Engineer: How does this 71-residue minibinder sit on ClpS, the ATP-dependent Clp protease adapter protein?

Target: MGAAGRESEGAVVSEKKKQTKRPSMYKVLLHNDDYTTMDFVVMVLETIFQKSVEEATLIMLNVHEQGRGVAGIYPRDVAETKVIMVSDLARKNEYPLRCSFEKT

Starting design: DEKFTEEEKKFLEKVIKEYLDPYEEKMTEEELKALEEIKKAIKENDGDAKEILKKFAELFLKIMRKHGKWR

Structure prediction before any mutation:
Amino acid sequence: MGAAGRESEGAVVSEKKKQTKRPSMYKVLLHNDDYTTMDFVVMVLETIFQKSVEEATLIMLNVHEQGRGVAGIYPRDVAETKVIMVSDLARKNEYPLRCSFEKT
Amino acid sequence: DEKFTEEEKKFLEKVIKEYLDPYEEKMTEEELKALEEIKKAIKENDGDAKEILKKFAELFLKIMRKHGKWR
């Protein structure tokens, strides 16, 4: 108990990383802006986050009313992938929609 | 046959007042009837929340597409 961040200090050590057995979960967040349409946000939620139209509409309203809303909760690598997919789709459609993830 | 939590109920009532009520004079008779049924169902909260939410979403998106200045 006590060894701290050896990876950050420049020592070259071949070691077996500690295995985590319970993956951390991350919220994926959509952020409000003045240009992305409600229909686009609903479509993103339906297609990328597999939400029903009624859930997507409620999440979209949370984003608009509260500045941001939770689109889903996933392990880190899935959350990262969701953020990338949203960013790519938004830019292809010329929307500034921002998506991020954070640990729950 | 899930029910709305109090928080969900308050949020939906706020959204209806803010975004749907202002367009009542532009709604058809059928849309007005749907709105009143949705309001009653949310207030009473004795039906299936998922079905009520589906009807709400259909009406909301329809009205915002026709009349809204949201985006």
């Amino acid at each position: 108990m006590g060894a701290a961040g050896r990876e950050s200090e420049g020592a070259v050590v071949s070691e077996k990383k500690k295995q985590t057995k319970r993956p951390s979960m991350y919220k994926v967040l959509l952020h409000n802006d003045d240009y992305t349409t409600m229909d686009f946000v609903v479509m993103v939620l339906e297609t990328i986050f597999q939400k029903s139209v009624e859930e997507a509409t409620l999440i979209m309203l949370n984003v608009h009313e509260q500045g941001r809303g939770v689109a889903g909760i996933y392990p880190r690598d899935v959350a990262e992938t969701k953020v990338i997919m949203v960013s790519d789709l938004a830019r292809k459609n010329e929307y500034p929609l921002r998506c991020s993830f954070e640990k729950t | 046959d899930e029910k709305f939590t109090e928080e969900e109920k308050k949020f939906l009532e706020k959204v209806i007042k803010e975004y749907l009520d202002p367009y009542e004079e532009k709604m058809t008779e059928e849309e007005l009837k749907a709105l009143e049924e949705i309001k009653k169902a949310i207030k009473e909260n004795d039906g299936d929340a998922k079905e009520i939410l589906k009807k709400f979403a259909e009406l909301f998106l329809k009205i915002m597409r026709k009349h809204g200045k949201w985006r």

Analyst: Every structure and binding effect here is computed, not measured. The binder's first helix lies against target Leu58, Leu61, Asn62, His64 and Glu65. Its third helix runs past target Glu54, Thr57, Leu61, Met38 and Asp39, and its tail reaches the target loop around Thr36.

Engineer: If K69L were made in the binder, would you expect stronger or weaker binding?

Analyst: Much weaker, by prediction. Neither lysine nor leucine holds a steady target contact at this tail position, so the contacts don't explain it.

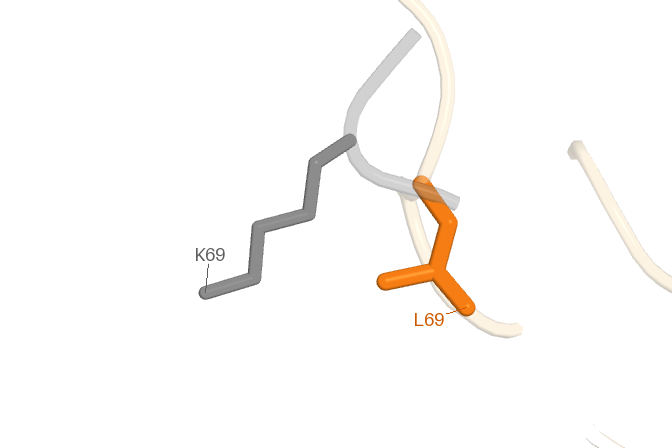
K69L, with no target residue near enough to draw; close-ups show old side chains in gray, new ones in orange and target residues in blue. The close-ups each come from a single predicted structure, whose polar contacts are dashed; only those that persist from model to model count as bonds in the text.

Engineer: Tell me whether the K50H, R65H mutant gains or loses predicted affinity.

Analyst: It loses a lot. Position 50 only grazes target Glu54 either way. Binder Arg65 trades its salt bridge with target Asp39 for a histidine hydrogen bond. Losing that charge pairing may hurt, though neither edit is tested alone.

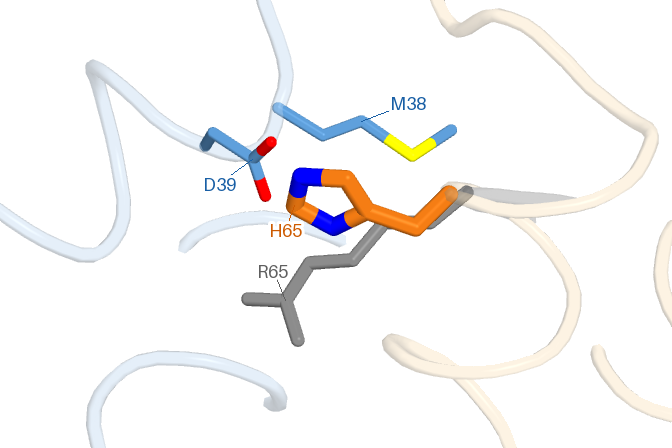
R65H with target Met38 and Asp39.

Engineer: Does K54N improve the modelled fit?

Analyst: No, predicted binding is far worse. Binder Lys54 rests against target Glu54, which the shorter, uncharged asparagine hardly reaches. That contact may matter in this parent.

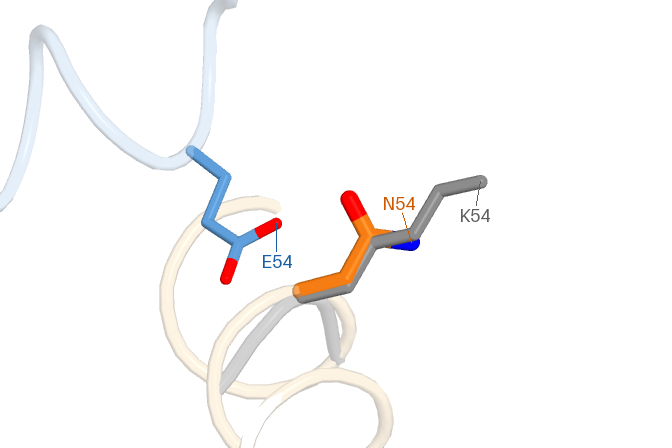
K54N with target Glu54, the old binder laid onto the new pose.

Engineer: State whether Y19F looks favourable for binding.

Analyst: Unfavourable, by prediction. Binder Tyr19, in the first helix, hydrogen-bonds to target His64 and Glu65. Phenylalanine lacks the hydroxyl and lies against target Met38 and His64 instead, which seems not to compensate in this parent.

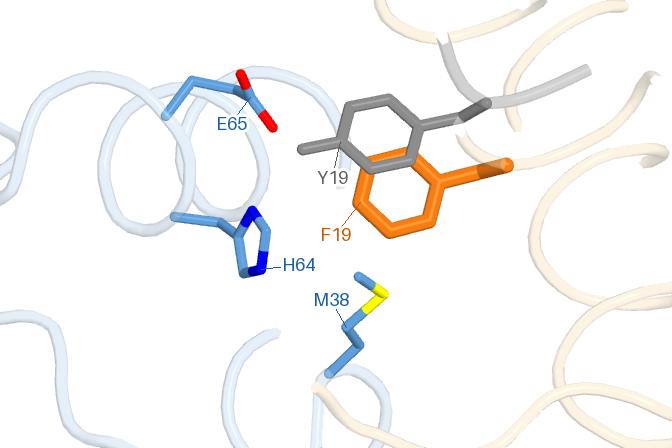
Y19F with target Met38, His64 and Glu65.

Engineer: Is the F56W, F60M mutant predicted to be the better binder?

Analyst: No, far worse. Both third-helix positions keep touching target Leu61, and tryptophan adds target Thr57 and Leu58. But binder Phe11 loses target Glu65, and binder Lys54 loses target Glu54, so the pair may disturb how the helices sit.

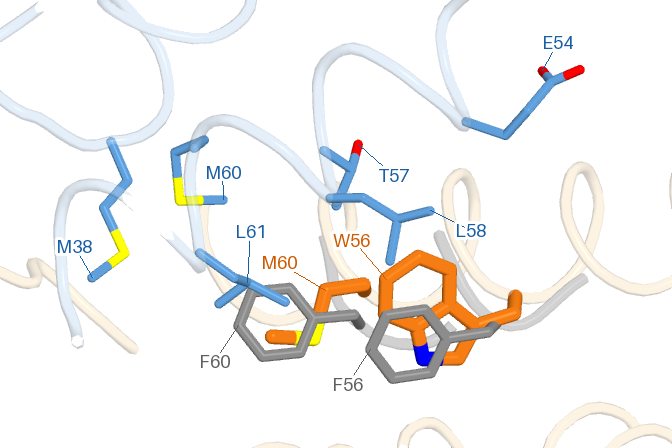
F56W and F60M with target Met38, Glu54, Thr57, Leu58, Met60 and Leu61.

Engineer: With E18M, L53H and F60V, would you expect stronger or weaker binding?

Analyst: Much weaker, and no reliable pose is predicted. In the parent, binder Glu18 is near target Glu65, Leu53 meets target Glu54, and Phe60 meets target Leu61. Losing hydrophobic bulk could be responsible, but the edits can't be separated.

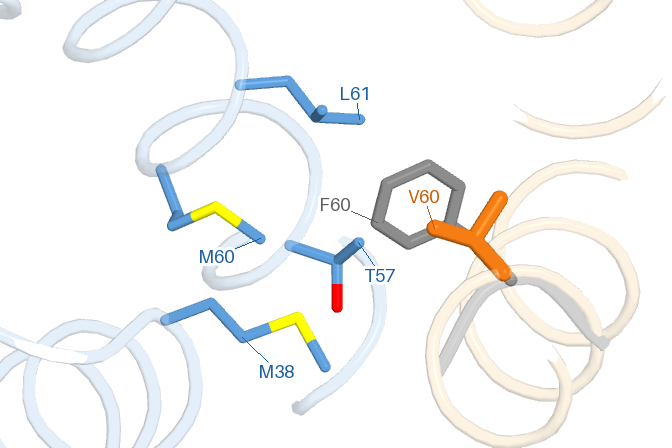
F60V with target Met38, Thr57, Met60 and Leu61, the mutant laid onto the earlier design's pose.

Engineer: Does A57V gain or lose predicted affinity?

Analyst: It gains, and becomes the parent. Like alanine, valine sits against target Glu54 and Thr57, probably filling the space under the third helix more fully. Binder Phe60 also picks up target Thr57, while binder Phe11 lets go of target Asn62.

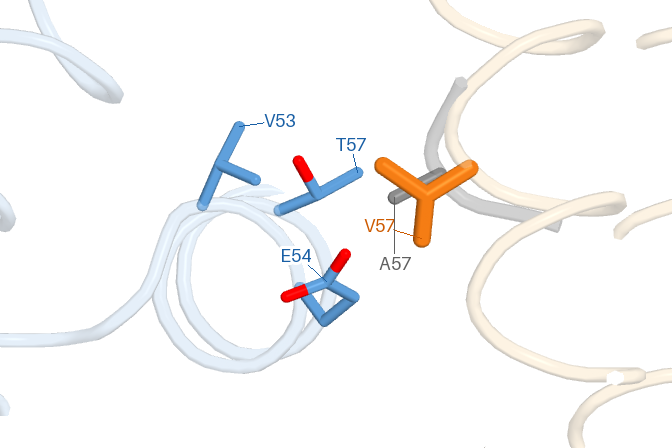
A57V with target Val53, Glu54 and Thr57.

Engineer: Do E18D and F60W improve complementarity?

Analyst: No, predicted binding worsens sharply. Binder Asp18 still puts a negative charge beside target Glu65, and Trp60 touches the same target residues as phenylalanine: Met38, Thr57, Met60 and Leu61. The larger ring might fit poorly, but the contacts show no cause.

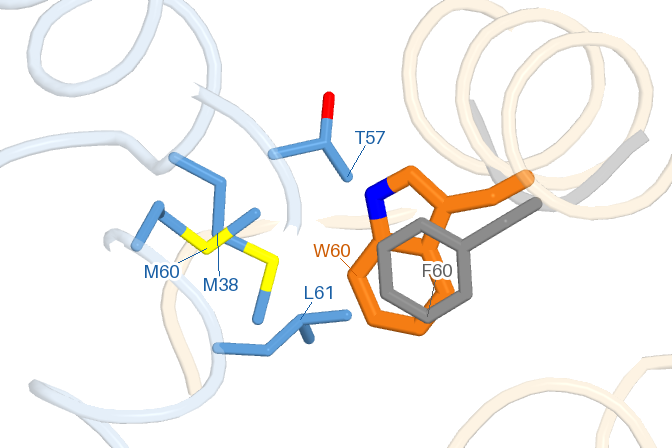
F60W with target Met38, Thr57, Met60 and Leu61.

Engineer: Are D1M, W70K and R71L together favourable or unfavourable?

Analyst: Favourable, by prediction, and all are carried forward. Position 1 makes no steady target contact either way, but the tail rearranges. Binder Trp70 had covered a largely hydrophobic patch including target Val41, Met60 and Val63, while Arg71 only skimmed the surface. Now Leu71 occupies that patch, also meeting target Asn32 and Thr36, and Lys70 lies against target Asp34 and Tyr35.

The backbone of binder Leu71 hydrogen-bonds to target His64 and the Thr36 backbone, and binder Lys69 pairs backbones with target Met38. A leucine anchor held by backbone bonds plausibly explains the gain, though no edit is isolated.

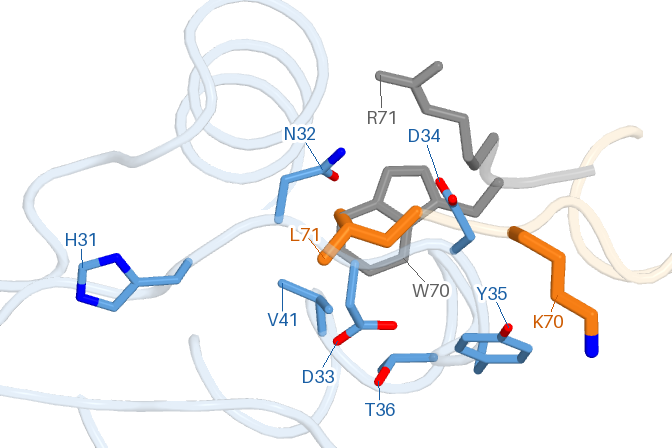
W70K and R71L with target His31, Asn32, Asp33, Asp34, Tyr35, Thr36 and Val41.

Engineer: Is the K14N, L53P, V57R mutant predicted to bind better?

Analyst: No, far worse, with no dependable pose. The edits remove binder Lys14, which salt-bridges target Glu65, put proline into the third helix, and place a long, charged arginine where valine meets target Val53, Glu54 and Thr57. Any of these could contribute.

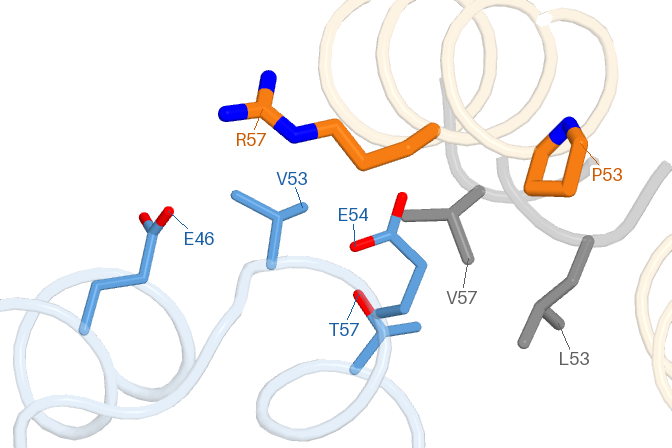
V57R and L53P with target Glu46, Val53, Glu54 and Thr57.

Engineer: If Y19L and K69L were made together, would you expect stronger or weaker binding?

Analyst: Stronger, by prediction, making this the parent. Binder Leu19 gives up tyrosine's hydrogen bonds but stays against target His64, while binder Phe11 and Lys14 settle onto target Glu65. Binder Leu69 keeps the backbone bond and contact with target Met38. K69L alone fared badly earlier, but the rearranged tail now places it beside methionine, which may suit leucine. Neither edit can take sole credit.

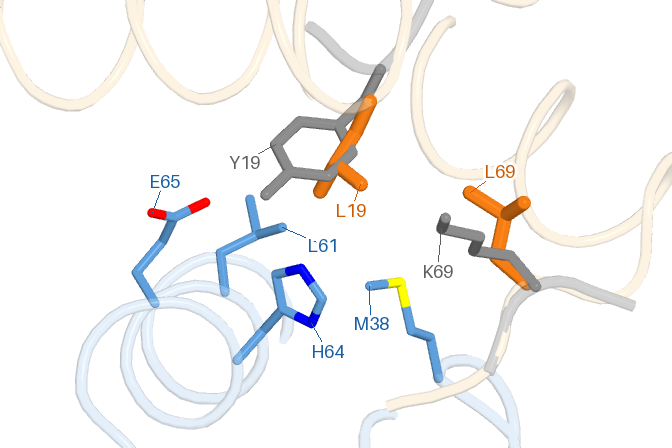
Y19L and K69L with target Met38, Leu61, His64 and Glu65.

Engineer: Tell me whether E18R, K54R and M64H together gain or lose predicted affinity.

Analyst: They lose affinity. Binder Arg18 gains a salt bridge with target Glu65, though binder Lys14 and Val15 lose their packing there. Position 54 still just brushes target Glu54. Binder Met64 lay against target Met38 and Asp39, whereas histidine only grazes Met38, a possible source of the loss.

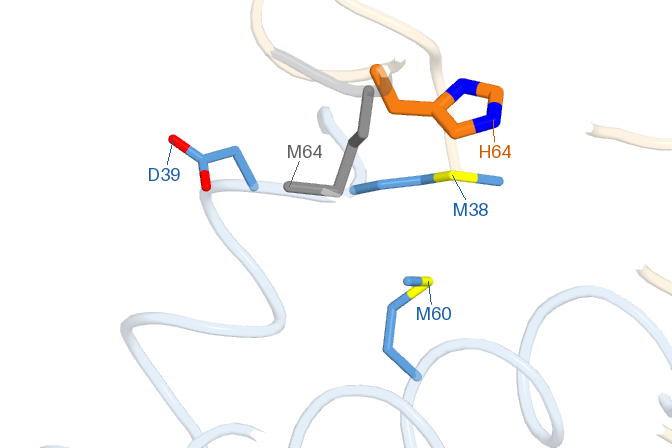
M64H with target Met38, Asp39 and Met60.

Engineer: Do K14P, F56T and L69M improve the fit?

Analyst: No, predicted binding worsens. Binder Met69 preserves leucine's contacts with target Met38. However, Pro14 loses the salt bridge to target Glu65 and may strain the first helix, and Thr56 loses hold of target Leu61. Those two are the likelier causes.

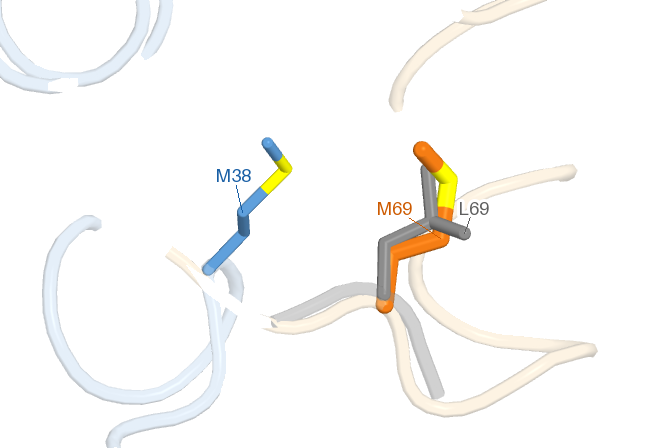
L69M with target Met38.

Engineer: State whether L19V is favourable or unfavourable.

Analyst: Neither; it looks neutral in the prediction, so the parent stays. Leucine rests on target His64, while valine lightly touches target Met38, His64 and Glu65. Close packing here seems dispensable in this parent.

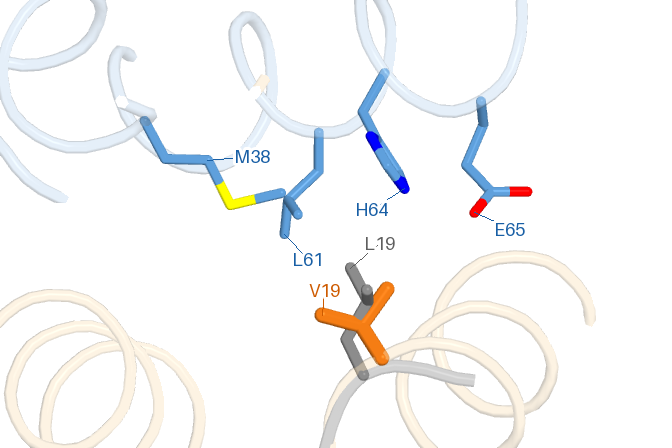
L19V with target Met38, Leu61, His64 and Glu65.

Engineer: Is L61T predicted to be the better binder?

Analyst: No, comparable. Binder Leu61, in the third helix, only skims target Val42, Val53 and Thr57, so there is probably little to lose when threonine makes no steady contact.

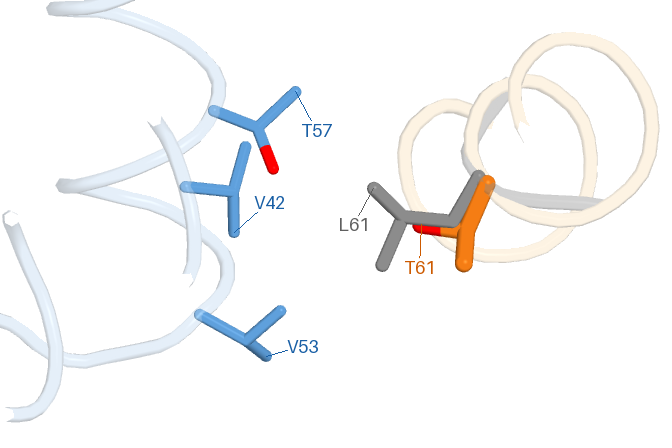
L61T with target Val42, Val53 and Thr57.

Engineer: Would you expect K70Q to make a stronger or weaker binder?

Analyst: Neither; the prediction is much as before. Binder Lys70 lies against target Tyr35 and Thr37, while glutamine loosely brushes the same loop and its surroundings. The positive charge appears unnecessary.

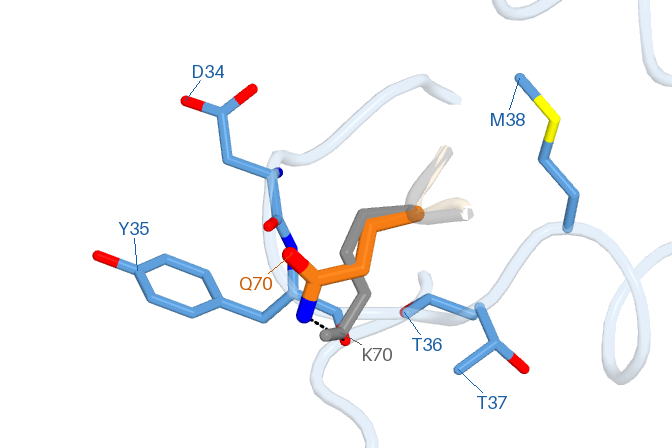
K70Q with target Asp34, Tyr35, Thr36, Thr37 and Met38.

Engineer: On this parent, does K54N gain or lose affinity?

Analyst: Predicted affinity is about unchanged. Binder Lys54 now only grazes target Glu54, as does asparagine. The edit was costly when lysine made closer contact, so its effect seems to depend on the parent.

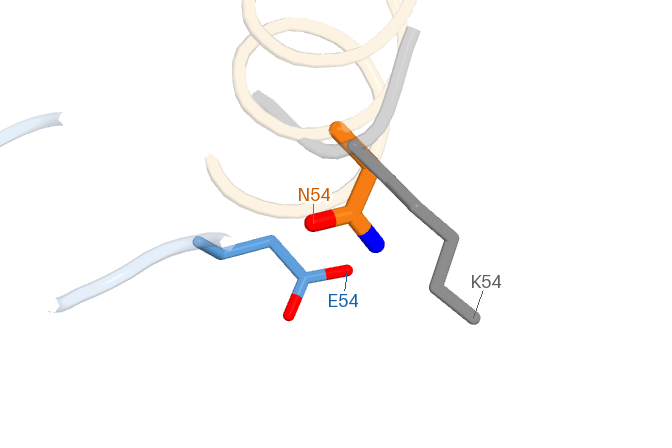
K54N with target Glu54.

Engineer: Do L19F and L61V improve complementarity?

Analyst: No, predicted binding stays about level. Binder Phe19 adds target Met38 to its His64 contact, and binder Glu18 gains a hydrogen bond to target His64. Binder Val61 remains marginal, near target Val53 and Thr57. Extra contacts need not bring a predicted gain.

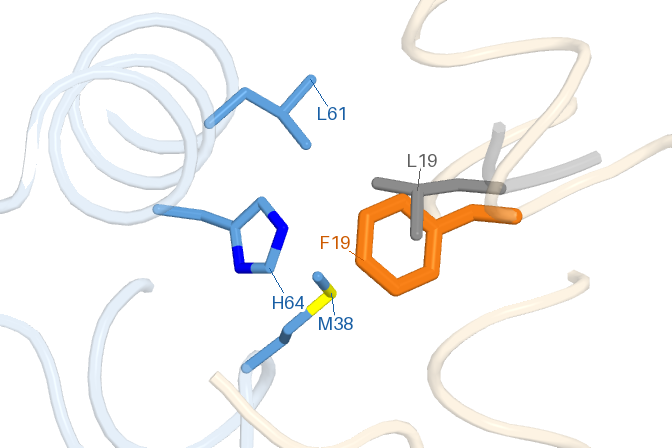
L19F with target Met38, Leu61 and His64.

Engineer: Is E18K favourable or unfavourable?

Analyst: It is predicted to be neutral. Binder Lys18 replaces a like-charge pairing with a salt bridge to target Glu65, but binder Lys14 and Val15 lose their packing on that residue. The effects may cancel.

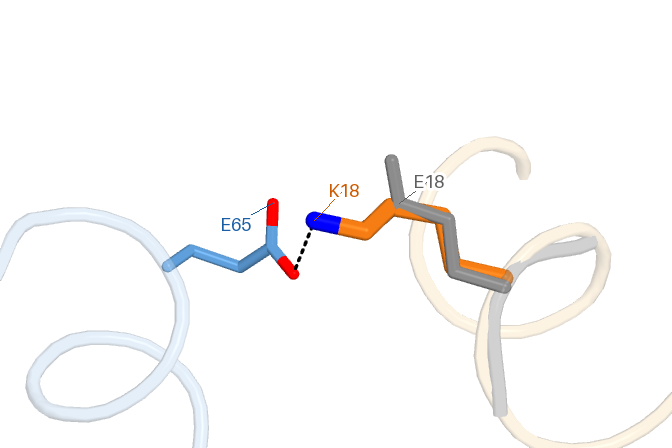
E18K with target Glu65.

Engineer: Which design comes out best overall?

Analyst: The one carrying D1M, Y19L, A57V, K69L, W70K and R71L. It is predicted to bind far better than the start, with a confidently modelled interface.

Final design: MEKFTEEEKKFLEKVIKELLDPYEEKMTEEELKALEEIKKAIKENDGDAKEILKKFVELFLKIMRKHGLKL

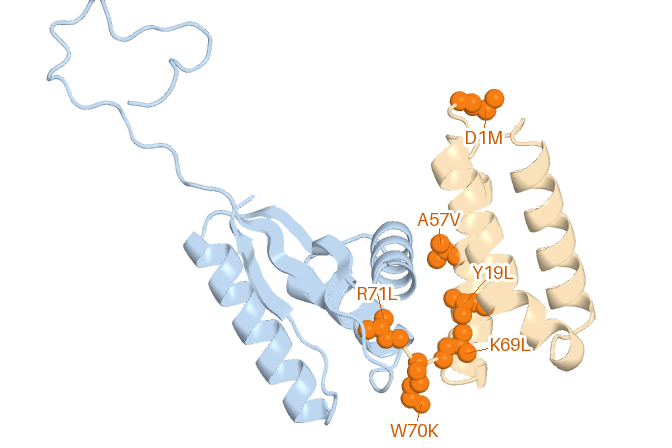
The whole final complex, with the target pale blue, the binder pale orange and side chains that differ from the start as orange spheres.

Engineer: What does this target want from a binder?

Analyst: The predictions favor a tail with Leu71 against target Val41, Met60 and Val63, held by backbone hydrogen bonds to target Thr36, Met38 and His64. They favor hydrophobic cover for target Leu61 from binder Phe11, Val15, Phe56 and Phe60, and for target Met38 from binder Phe60, Met64 and Leu69. Compact Val57 suits the surface at target Glu54 and Thr57. The best design also keeps salt bridges from binder Lys14 to target Glu65 and from binder Arg65 to target Asp39.

With that tail in place, binder position 19 accepts several hydrophobic side chains, and positions 18, 54, 61 and 70 tolerate the single edits tried. The predictions argue against helix prolines, arginine at 57, and replacing binder Lys14, Phe56, Phe60, Met64 or Arg65, though each of those warnings comes from combined edits.